# Redesigning a minibinder against a nucleoside diphosphate kinase regulator

The surface this binder covers combines hydrophobic side chains, a cluster of mostly positive charges, and loops containing glycine and proline. It belongs to the nucleoside diphosphate kinase regulator from Pyxidicoccus, shown here as what may be a single domain. The structures and all effects on binding come from a model, with nothing tested at the bench.

Target: MHTPHTVAVTEFDLERLQRVLDLHGDTSHPESVEALEWKLSKALVTHPEAAPASLVTMNSTVLFEDEGKGEFQQVTLSYPKDAQGAPGRVSVLAPVGVALLGLSAGQRVELEVPGGRKRRLRVVAVPYQPEAAGHFHL

Starting binder, 82 residues: SELEERAIEVAEFLYMVFGEPPELSEEEEEAYLAMFDQELSPEEAEIARRLFRIYLEIARERRGGWREEFERELERLIEELR

Predicted starting complex, target first:
Amino acid sequence: MHTPHTVAVTEFDLERLQRVLDLHGDTSHPESVEALEWKLSKALVTHPEAAPASLVTMNSTVLFEDEGKGEFQQVTLSYPKDAQGAPGRVSVLAPVGVALLGLSAGQRVELEVPGGRKRRLRVVAVPYQPEAAGHFHL
Amino acid sequence: SELEERAIEVAEFLYMVFGEPPELSEEEEEAYLAMFDQELSPEEAEIARRLFRIYLEIARERRGGWREEFERELERLIEELR
């Protein structure tokens, strides 16, 4: 659990993520819910207007590297209902979504996949962050 | 083989992006299938389509043990590719 990176979340996102956790507390996503709860309990809370542009916030588009494969991928981190059926969007309750939330460019996270294997992901950039674009209602 | 390794990678991708297999409409499913066709080679896209459909079938049945069932289907596909 303890990658020694400090993670952050905006006050706005925290409020809505708490509602996501309340809605999904008894669902088939128990590992992701627990991981998100843990991450939020450790996160530094910031005002949306103070979020560094490199921070992965909700509705941010994130470029990351899968270091085991040397491949780059880009996803938009979304609330669960906004991600369904939308290629390129990933739910915050999906394993990669929980892993990326609150990281900043340059930080890494390990993600366990079925079969006991681990993937190491590095945030390369945040090409779109709602806060940096002045889109504070997303 | 290279195709076996790619099948494992596609399976891991589905897990990373969805976690539990989602329930999608036909239109939503088609959007993902189109993405596979655009981004992958024909052989890789066929593997991705097959695994994705298996993944979605598991969701429709709402069975416990979805991970074990998906892993079994992945093993069957890998054996076919040998």
């Amino acid at each position: 659990m303890h990658t020694p990176h400090t993670v952050a979340v905006t006050e706005f996102d925290l409020e809505r993520l708490q509602r996501v956790l309340d809605l999904h507390g008894d669902t088939s996503h128990p590992e992701s819910v627990e991981a998100l709860e843990w991450k939020l309990s450790k996160a530094l809370v910031t005002h949306p207007e103070a979020a560094p542009a490199s921070l992965v916030t909700m509705n941010s588009t994130v470029l990351f590297e899968d270091e085991g494969k040397g491949e780059f991928q880009q996803v938009t981190l979304s609330y669960p209902k906004d991600a369904q059926g939308a290629p390129g969007r990933v739910s915050v309750l999906a394993p990669v979504g929980v892993a990326l939330l609150g990281l900043s460019a340059g930080q890494r996270v390990e993600l366990e996949v079925p079969g006991g294997r681990k993937r190491r992901l590095r945030v390369v950039a945040v090409p779109y962050q709602p806060e940096a674009a002045g889109h504070f209602h997303l | 083989s290279e195709l076996e390794e790619r099948a494992i990678e596609v399976a891991e991708f589905l897990y990373m992006v969805f976690g539990e297999p989602p329930e999608l409409s036909e239109e939503e499913e088609e959007a993902y299938l189109a993405m596979f066709d655009q981004e992958l080679s024909p052989e890789e896209a066929e593997i991705a389509r097959r695994l994705f459909r298996i993944y979605l079938e598991i969701a429709r049945e709402r069975r416990g043990g979805w991970r074990e069932e998906f892993e079994r289907e992945l093993e069957r596909l890998i054996e076919e590719l040998r």

Every replacement is in the binder, and each mutant is built on and compared with the working design, the best one so far.

## 1. E71L

Problem: Binder E71, in helix 4, only grazes the target's P114 and G115. What does E71L do?

Solution: Predicted affinity rises, and E71L is kept. The leucine rests against target P114, whose nonpolar ring probably suits a hydrocarbon neighbor better than a carboxylate.

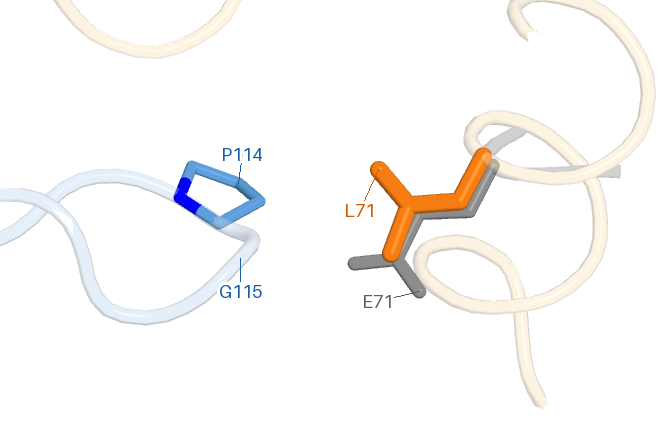
E71L beside target P114 and G115, with the old side chain gray, the new one orange and target residues blue. Only one of the repeated predictions is pictured each time, with dashes for its possible hydrogen bonds; some don't hold up in repeat predictions, and the text doesn't count them.

## 2. E9D/M35A

Problem: Binder E9, in helix 1, lies against target K69 and near the like charge of target E71. Binder M35, in helix 2, touches target P87. How does shortening both with E9D/M35A fare?

Solution: The pair is predicted to improve binding and joins the working design. D9 forms a salt bridge with target K69, though it remains near target E71. A35 still touches target P87, and binder Y32 gains hydrogen bonds to the backbone of target A83 and G85. Better charge pairing or a closer fit to the loop could be responsible.

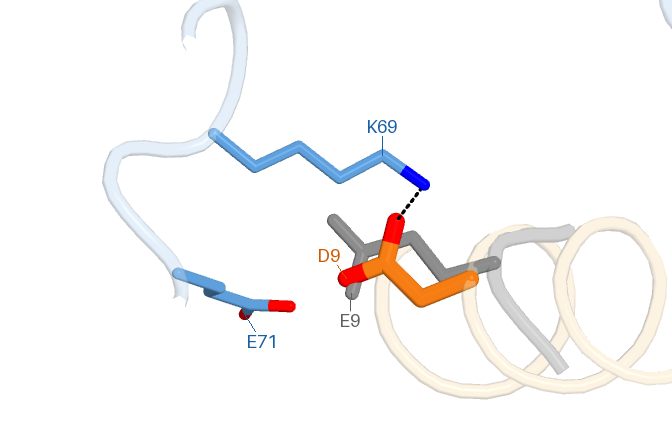
E9D with target K69 and E71.

## 3. S41P

Problem: Binder S41 sits in a loop with no lasting hold on the target. Does S41P matter?

Solution: Predicted affinity hardly moves, so serine stays. Proline is no more engaged, and any stiffening of the loop brings no evident benefit.

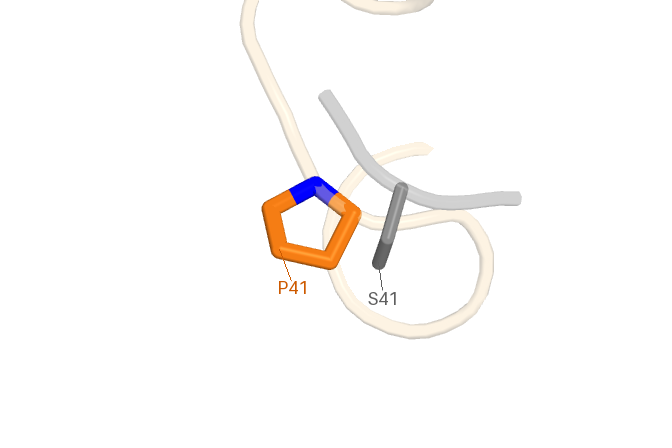
S41P, with no target residue near enough to draw.

## 4. M16L/F18R

Problem: In helix 1, binder M16 nestles among target V96, L111, V113 and L121, with a backbone-to-backbone hydrogen bond to V96. Binder F18 skims target A94 and P95. What follows from M16L/F18R?

Solution: Predicted affinity falls sharply, and the mutant is dropped. The model cannot place the binder reliably, so there are no new contacts to read. Branched leucine may fit worse than flexible methionine, or arginine may disrupt packing around position 18.

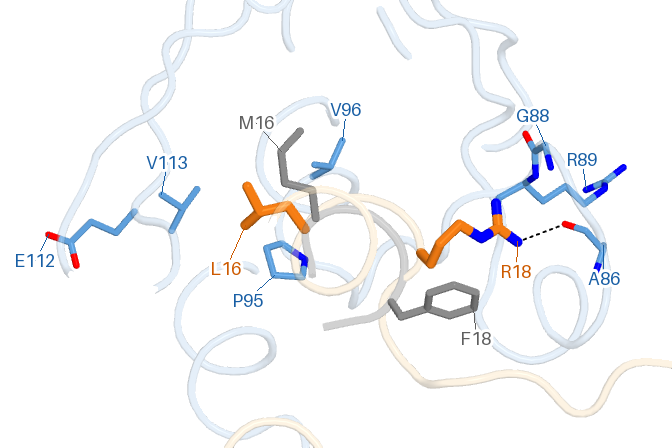
M16L/F18R with target residues including P95, V96 and V113.

## 5. E20P/R67K

Problem: Binder E20, in a loop, touches target S28, while binder R67, in helix 4, forms a salt bridge with target E31. What comes of E20P/R67K?

Solution: Predicted binding is about the same, and neither is adopted. P20 leans on target H29 instead, while K67 keeps the bridge and reaches target P114. These appear to be even trades.

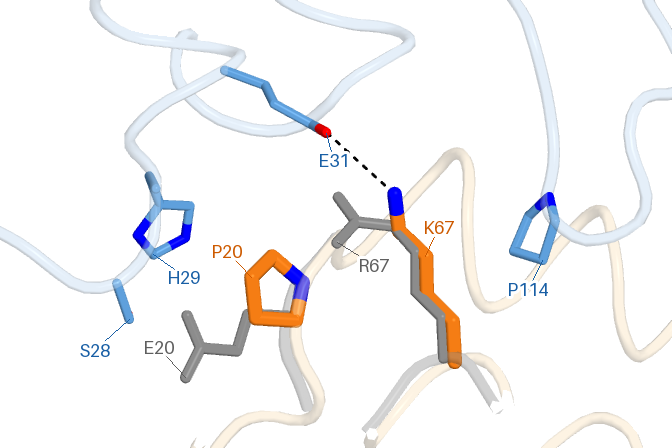
E20P/R67K with target S28, H29, E31 and P114.

## 6. R67K

Problem: Binder R67 pairs with target E31. What does R67K do alone?

Solution: Predicted affinity holds level, and arginine stays. Lysine again pairs with target E31 and touches P114, suggesting that either positive side chain serves.

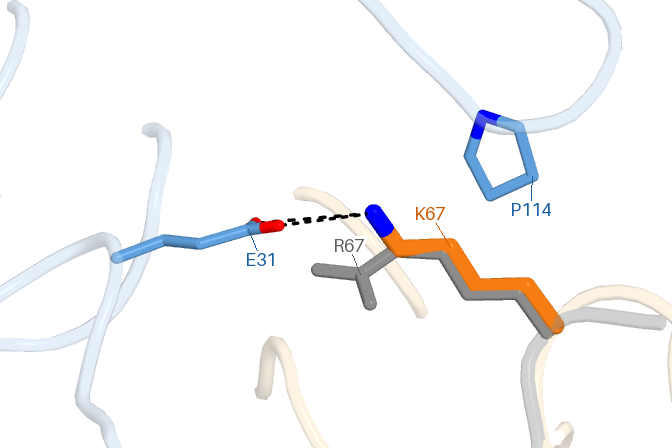
R67K with target E31 and P114.

## 7. I8T/E20P/G65D

Problem: Binder I8, in helix 1, brushes target R117, binder E20 meets target S28, and binder G65 lies in a loop without steady contact. How does I8T/E20P/G65D compare?

Solution: The model predicts no appreciable change, so the working design stands. P20 shifts to target H29, while neither T8 nor D65 engages the target. These positions seem peripheral.

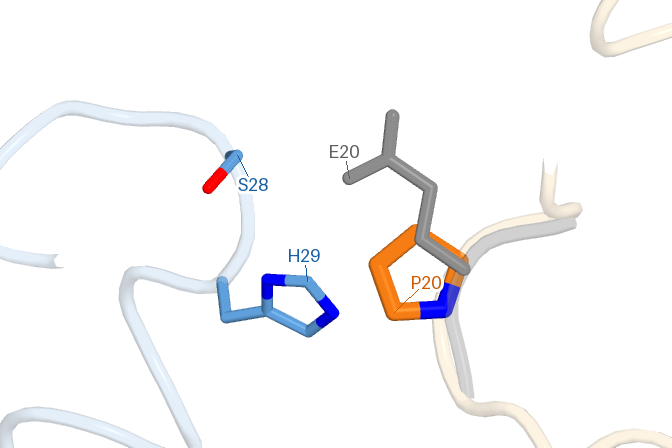
E20P with target S28 and H29.

## 8. D9N/F13L/F18A

Problem: In helix 1, binder D9 pairs with target K69, binder F13 rests on target Q73, and binder F18 just reaches target A94 and P95. What happens with D9N/F13L/F18A?

Solution: This mutant is predicted to impair binding severely and is discarded. No dependable binding arrangement emerges. Losing the charge at 9 or either aromatic ring could be the cause.

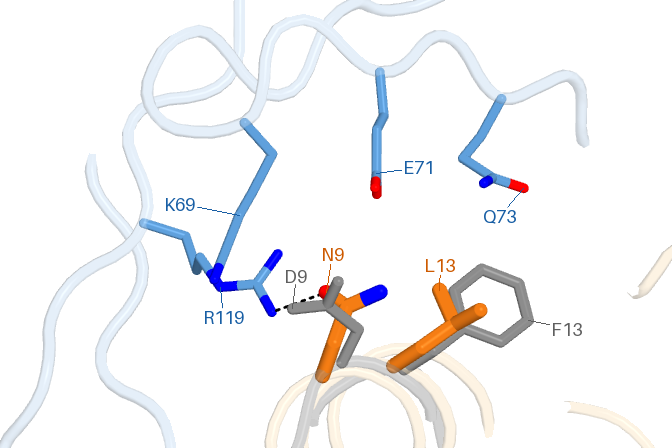
D9N/F13L with target K69, E71, Q73 and R119.

## 9. Y15A/Y32K

Problem: Binder Y15, in helix 1, contacts target P95, V113 and P114. Binder Y32, in helix 2, lies along target G85, A86 and P87 and hydrogen-bonds to the backbone of A83, G85 and A86. What is the effect of Y15A/Y32K?

Solution: Predicted affinity drops steeply, and both tyrosines stay. A15 retains only target P114, and K32 loses the hydrogen bonds and scarcely reaches the loop. Binder L24, E28 and A31 also lose contacts there. The broad rings probably supply packing that these replacements cannot, though their shares are unresolved.

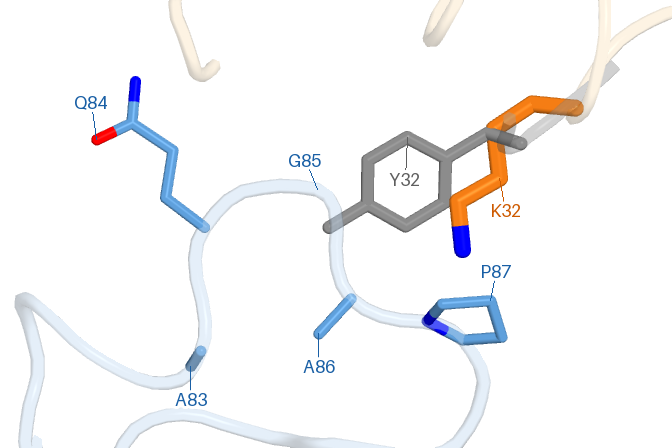
Y32K with the target loop region from A83 to P87.

## 10. F13W/Y32A/A35P

Problem: Binder F13 meets target Q73, binder Y32 grips the target's A83–P87 stretch, and binder A35 touches target P87. Where does F13W/Y32A/A35P lead?

Solution: It leads to a large fall in predicted affinity and is rejected. W13 only grazes target Q73, and A32 and P35 lose their hold altogether. Removing the tyrosine plausibly releases the loop, and proline may also distort helix 2.

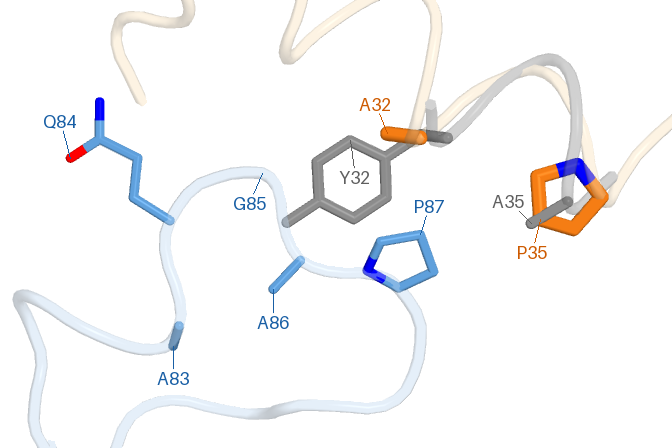
Y32A/A35P with target A83 through P87.

## 11. Y32F/R67S

Problem: Binder Y32 hydrogen-bonds to the target's backbone, and binder R67 bridges to target E31. How does Y32F/R67S fare?

Solution: The pair is predicted to impair binding greatly and is set aside. F32 still touches target G85 and P87 but has no hydroxyl for hydrogen bonding, and S67 loses the bridge. Binder W66 gains contact with target P114, while binder M16 slips from target V96 and L121. Both lost polar interactions may contribute.

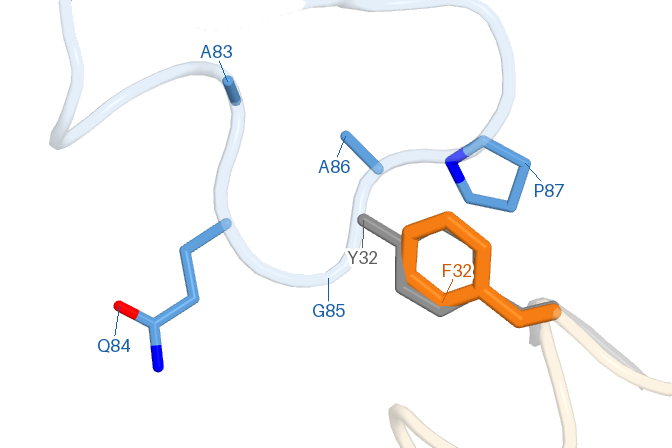
Y32F with target A83 through P87.

## 12. Y32M

Problem: Binder Y32 offers both a ring and a hydroxyl to the target's A83–P87 stretch. What does Y32M do alone?

Solution: Predicted affinity falls, so tyrosine remains. Methionine keeps contact with target G85 and P87 but loses A86 and the hydrogen bonds. This isolates position 32 and suggests that hydrophobic bulk alone is insufficient.

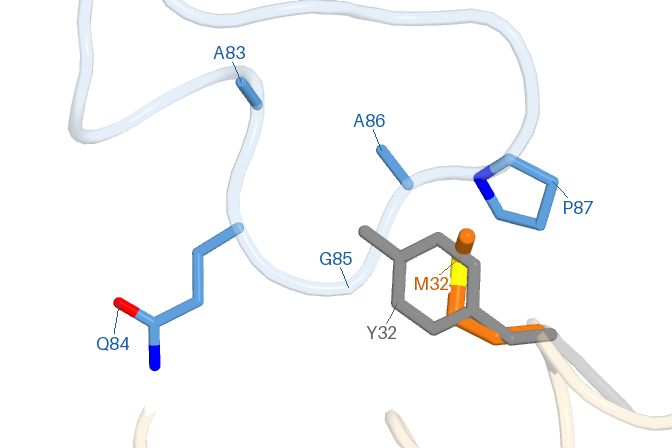
Y32M with target A83 through P87.

## 13. I8Q/M16V/E28H

Problem: Binder I8 brushes target R117, and binder M16 fills the target's hydrophobic patch. Binder E28, in helix 2, hydrogen-bonds to target Q84 and touches G85. What results from I8Q/M16V/E28H?

Solution: The combination is predicted to impair binding and is not kept. Q8 still brushes target R117. V16 preserves the backbone bond to target V96, but its packing shrinks to L111. H28 bonds to the backbone of target Q84 and spreads along G85–P87, while binder E23 and Y32 lose their bonds to target Q84 and A86, respectively. Valine's short reach or a disturbed loop could explain the loss.

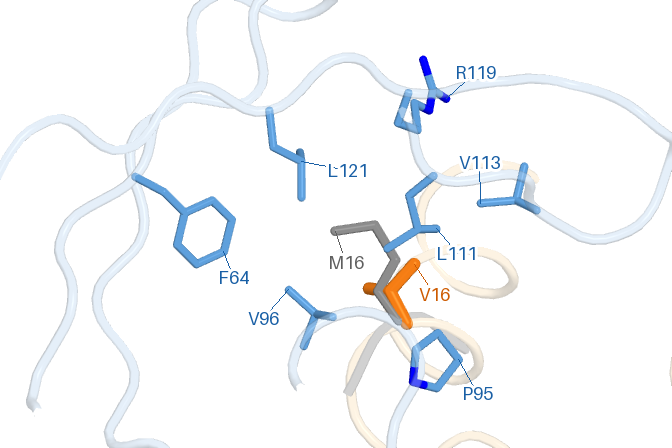
M16V with target residues including V96, L111, V113 and L121.

## 14. E12V/E28R/R62P

Problem: Binder E12, in helix 1, forms salt bridges with target K69, R117 and R119 and touches V113. Binder E28 bonds to target Q84, while binder loop residue R62 has no steady partner. What does E12V/E28R/R62P bring?

Solution: Predicted affinity declines, leaving the working design in place. V12 touches target V113 and R119 but cannot pair with charges. R28 trades target Q84 for A86, and P62 stays unengaged. Binder D9 picks up a bridge to target R119, but binder M16 loses some packing. Removing an acid from this positive cluster is a likely contributor.

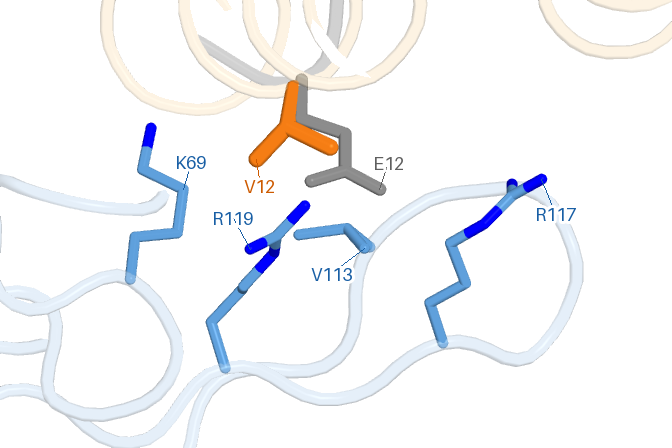
E12V with target K69, V113, R117 and R119.

## 15. E20P

Problem: Binder E20 lies against target S28. What does E20P do by itself?

Solution: Predicted binding is essentially unchanged, and glutamate stays. Proline again meets target H29, apparently an equivalent contact.

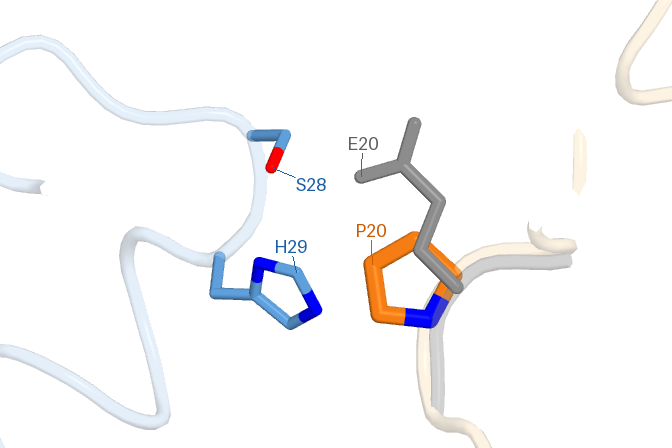
E20P with target S28 and H29.

## 16. R6A/E73R/L77Y

Problem: In the working design, binder R6 in helix 1 and binder E73 and L77 in helix 4 have no persistent target contacts. How does R6A/E73R/L77Y compare?

Solution: Predicted affinity rises, and all three are carried forward. The new side chains also stay clear of the target, so contacts do not explain the gain. An effect on the binder's own fold is possible.

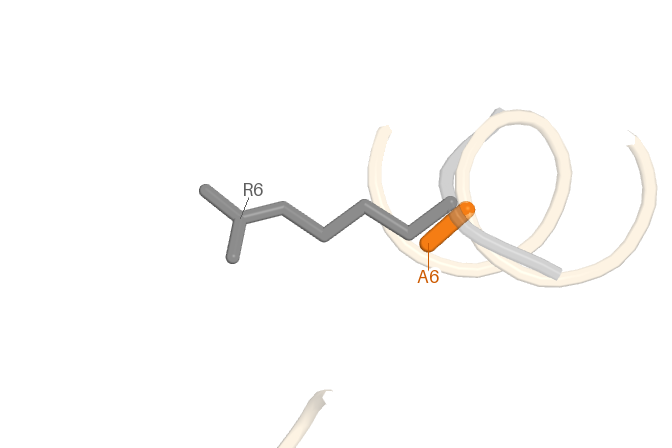
R6A, with no target residue within drawing range.

## 17. F18K/E23N

Problem: Binder F18 lightly touches target A94 and P95, and the backbone of binder loop residue E23 hydrogen-bonds to target Q84. What happens with F18K/E23N?

Solution: Predicted affinity falls steeply, and the mutant is rejected. The model finds no trustworthy placement, as with every mutant that replaces F18. The ring may support the binder's shape, although it is never changed alone.

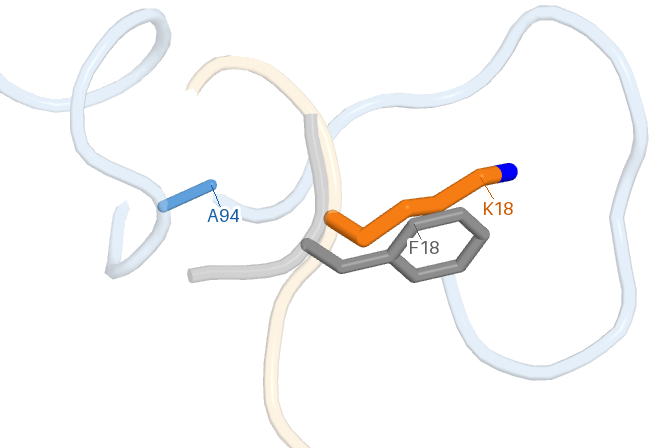
F18K beside target A94.

## What this target wants

The best design is mutant 16, carrying R6A/E9D/M35A/E71L/E73R/L77Y. Its predicted binding is far better than the starting binder's, and its interface is modelled with confidence.

Final binder: SELEEAAIDVAEFLYMVFGEPPELSEEEEEAYLAAFDQELSPEEAEIARRLFRIYLEIARERRGGWREEFLRRLERYIEELR

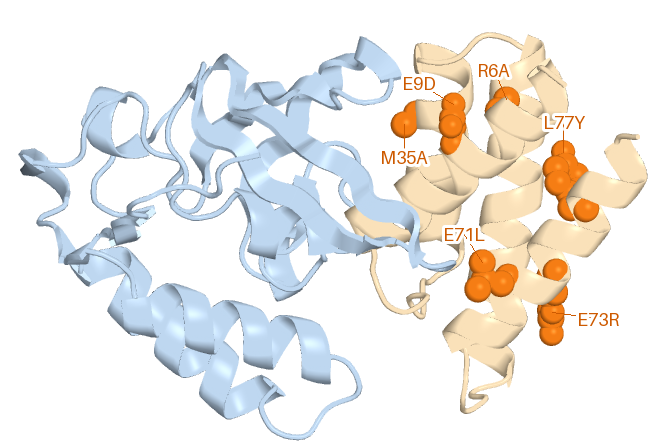
The final complex, with the target pale blue, the binder pale orange and side chains that differ from the start as orange spheres.

The predictions favor tyrosine at binder position 32, where a ring and hydroxyl match the target's A83–P87 stretch, with E28 and a small A35 nearby. They favor leucine over glutamate at binder position 71, against target P114.

On evidence from combined replacements, they also favor a long, flexible M16 for the target patch of V96, L111, V113 and L121, and aromatic rings at binder positions 13, 15 and 18. Acids at binder positions 9 and 12 complement the target's K69, R117 and R119, and either arginine or lysine at 67 suits target E31. Binder positions 20 and 41 tolerate proline without predicted gain.

The changes to avoid are replacing Y32, shortening M16, stripping the charges that form salt bridges, and treating F18 as dispensable because it touches the target so lightly.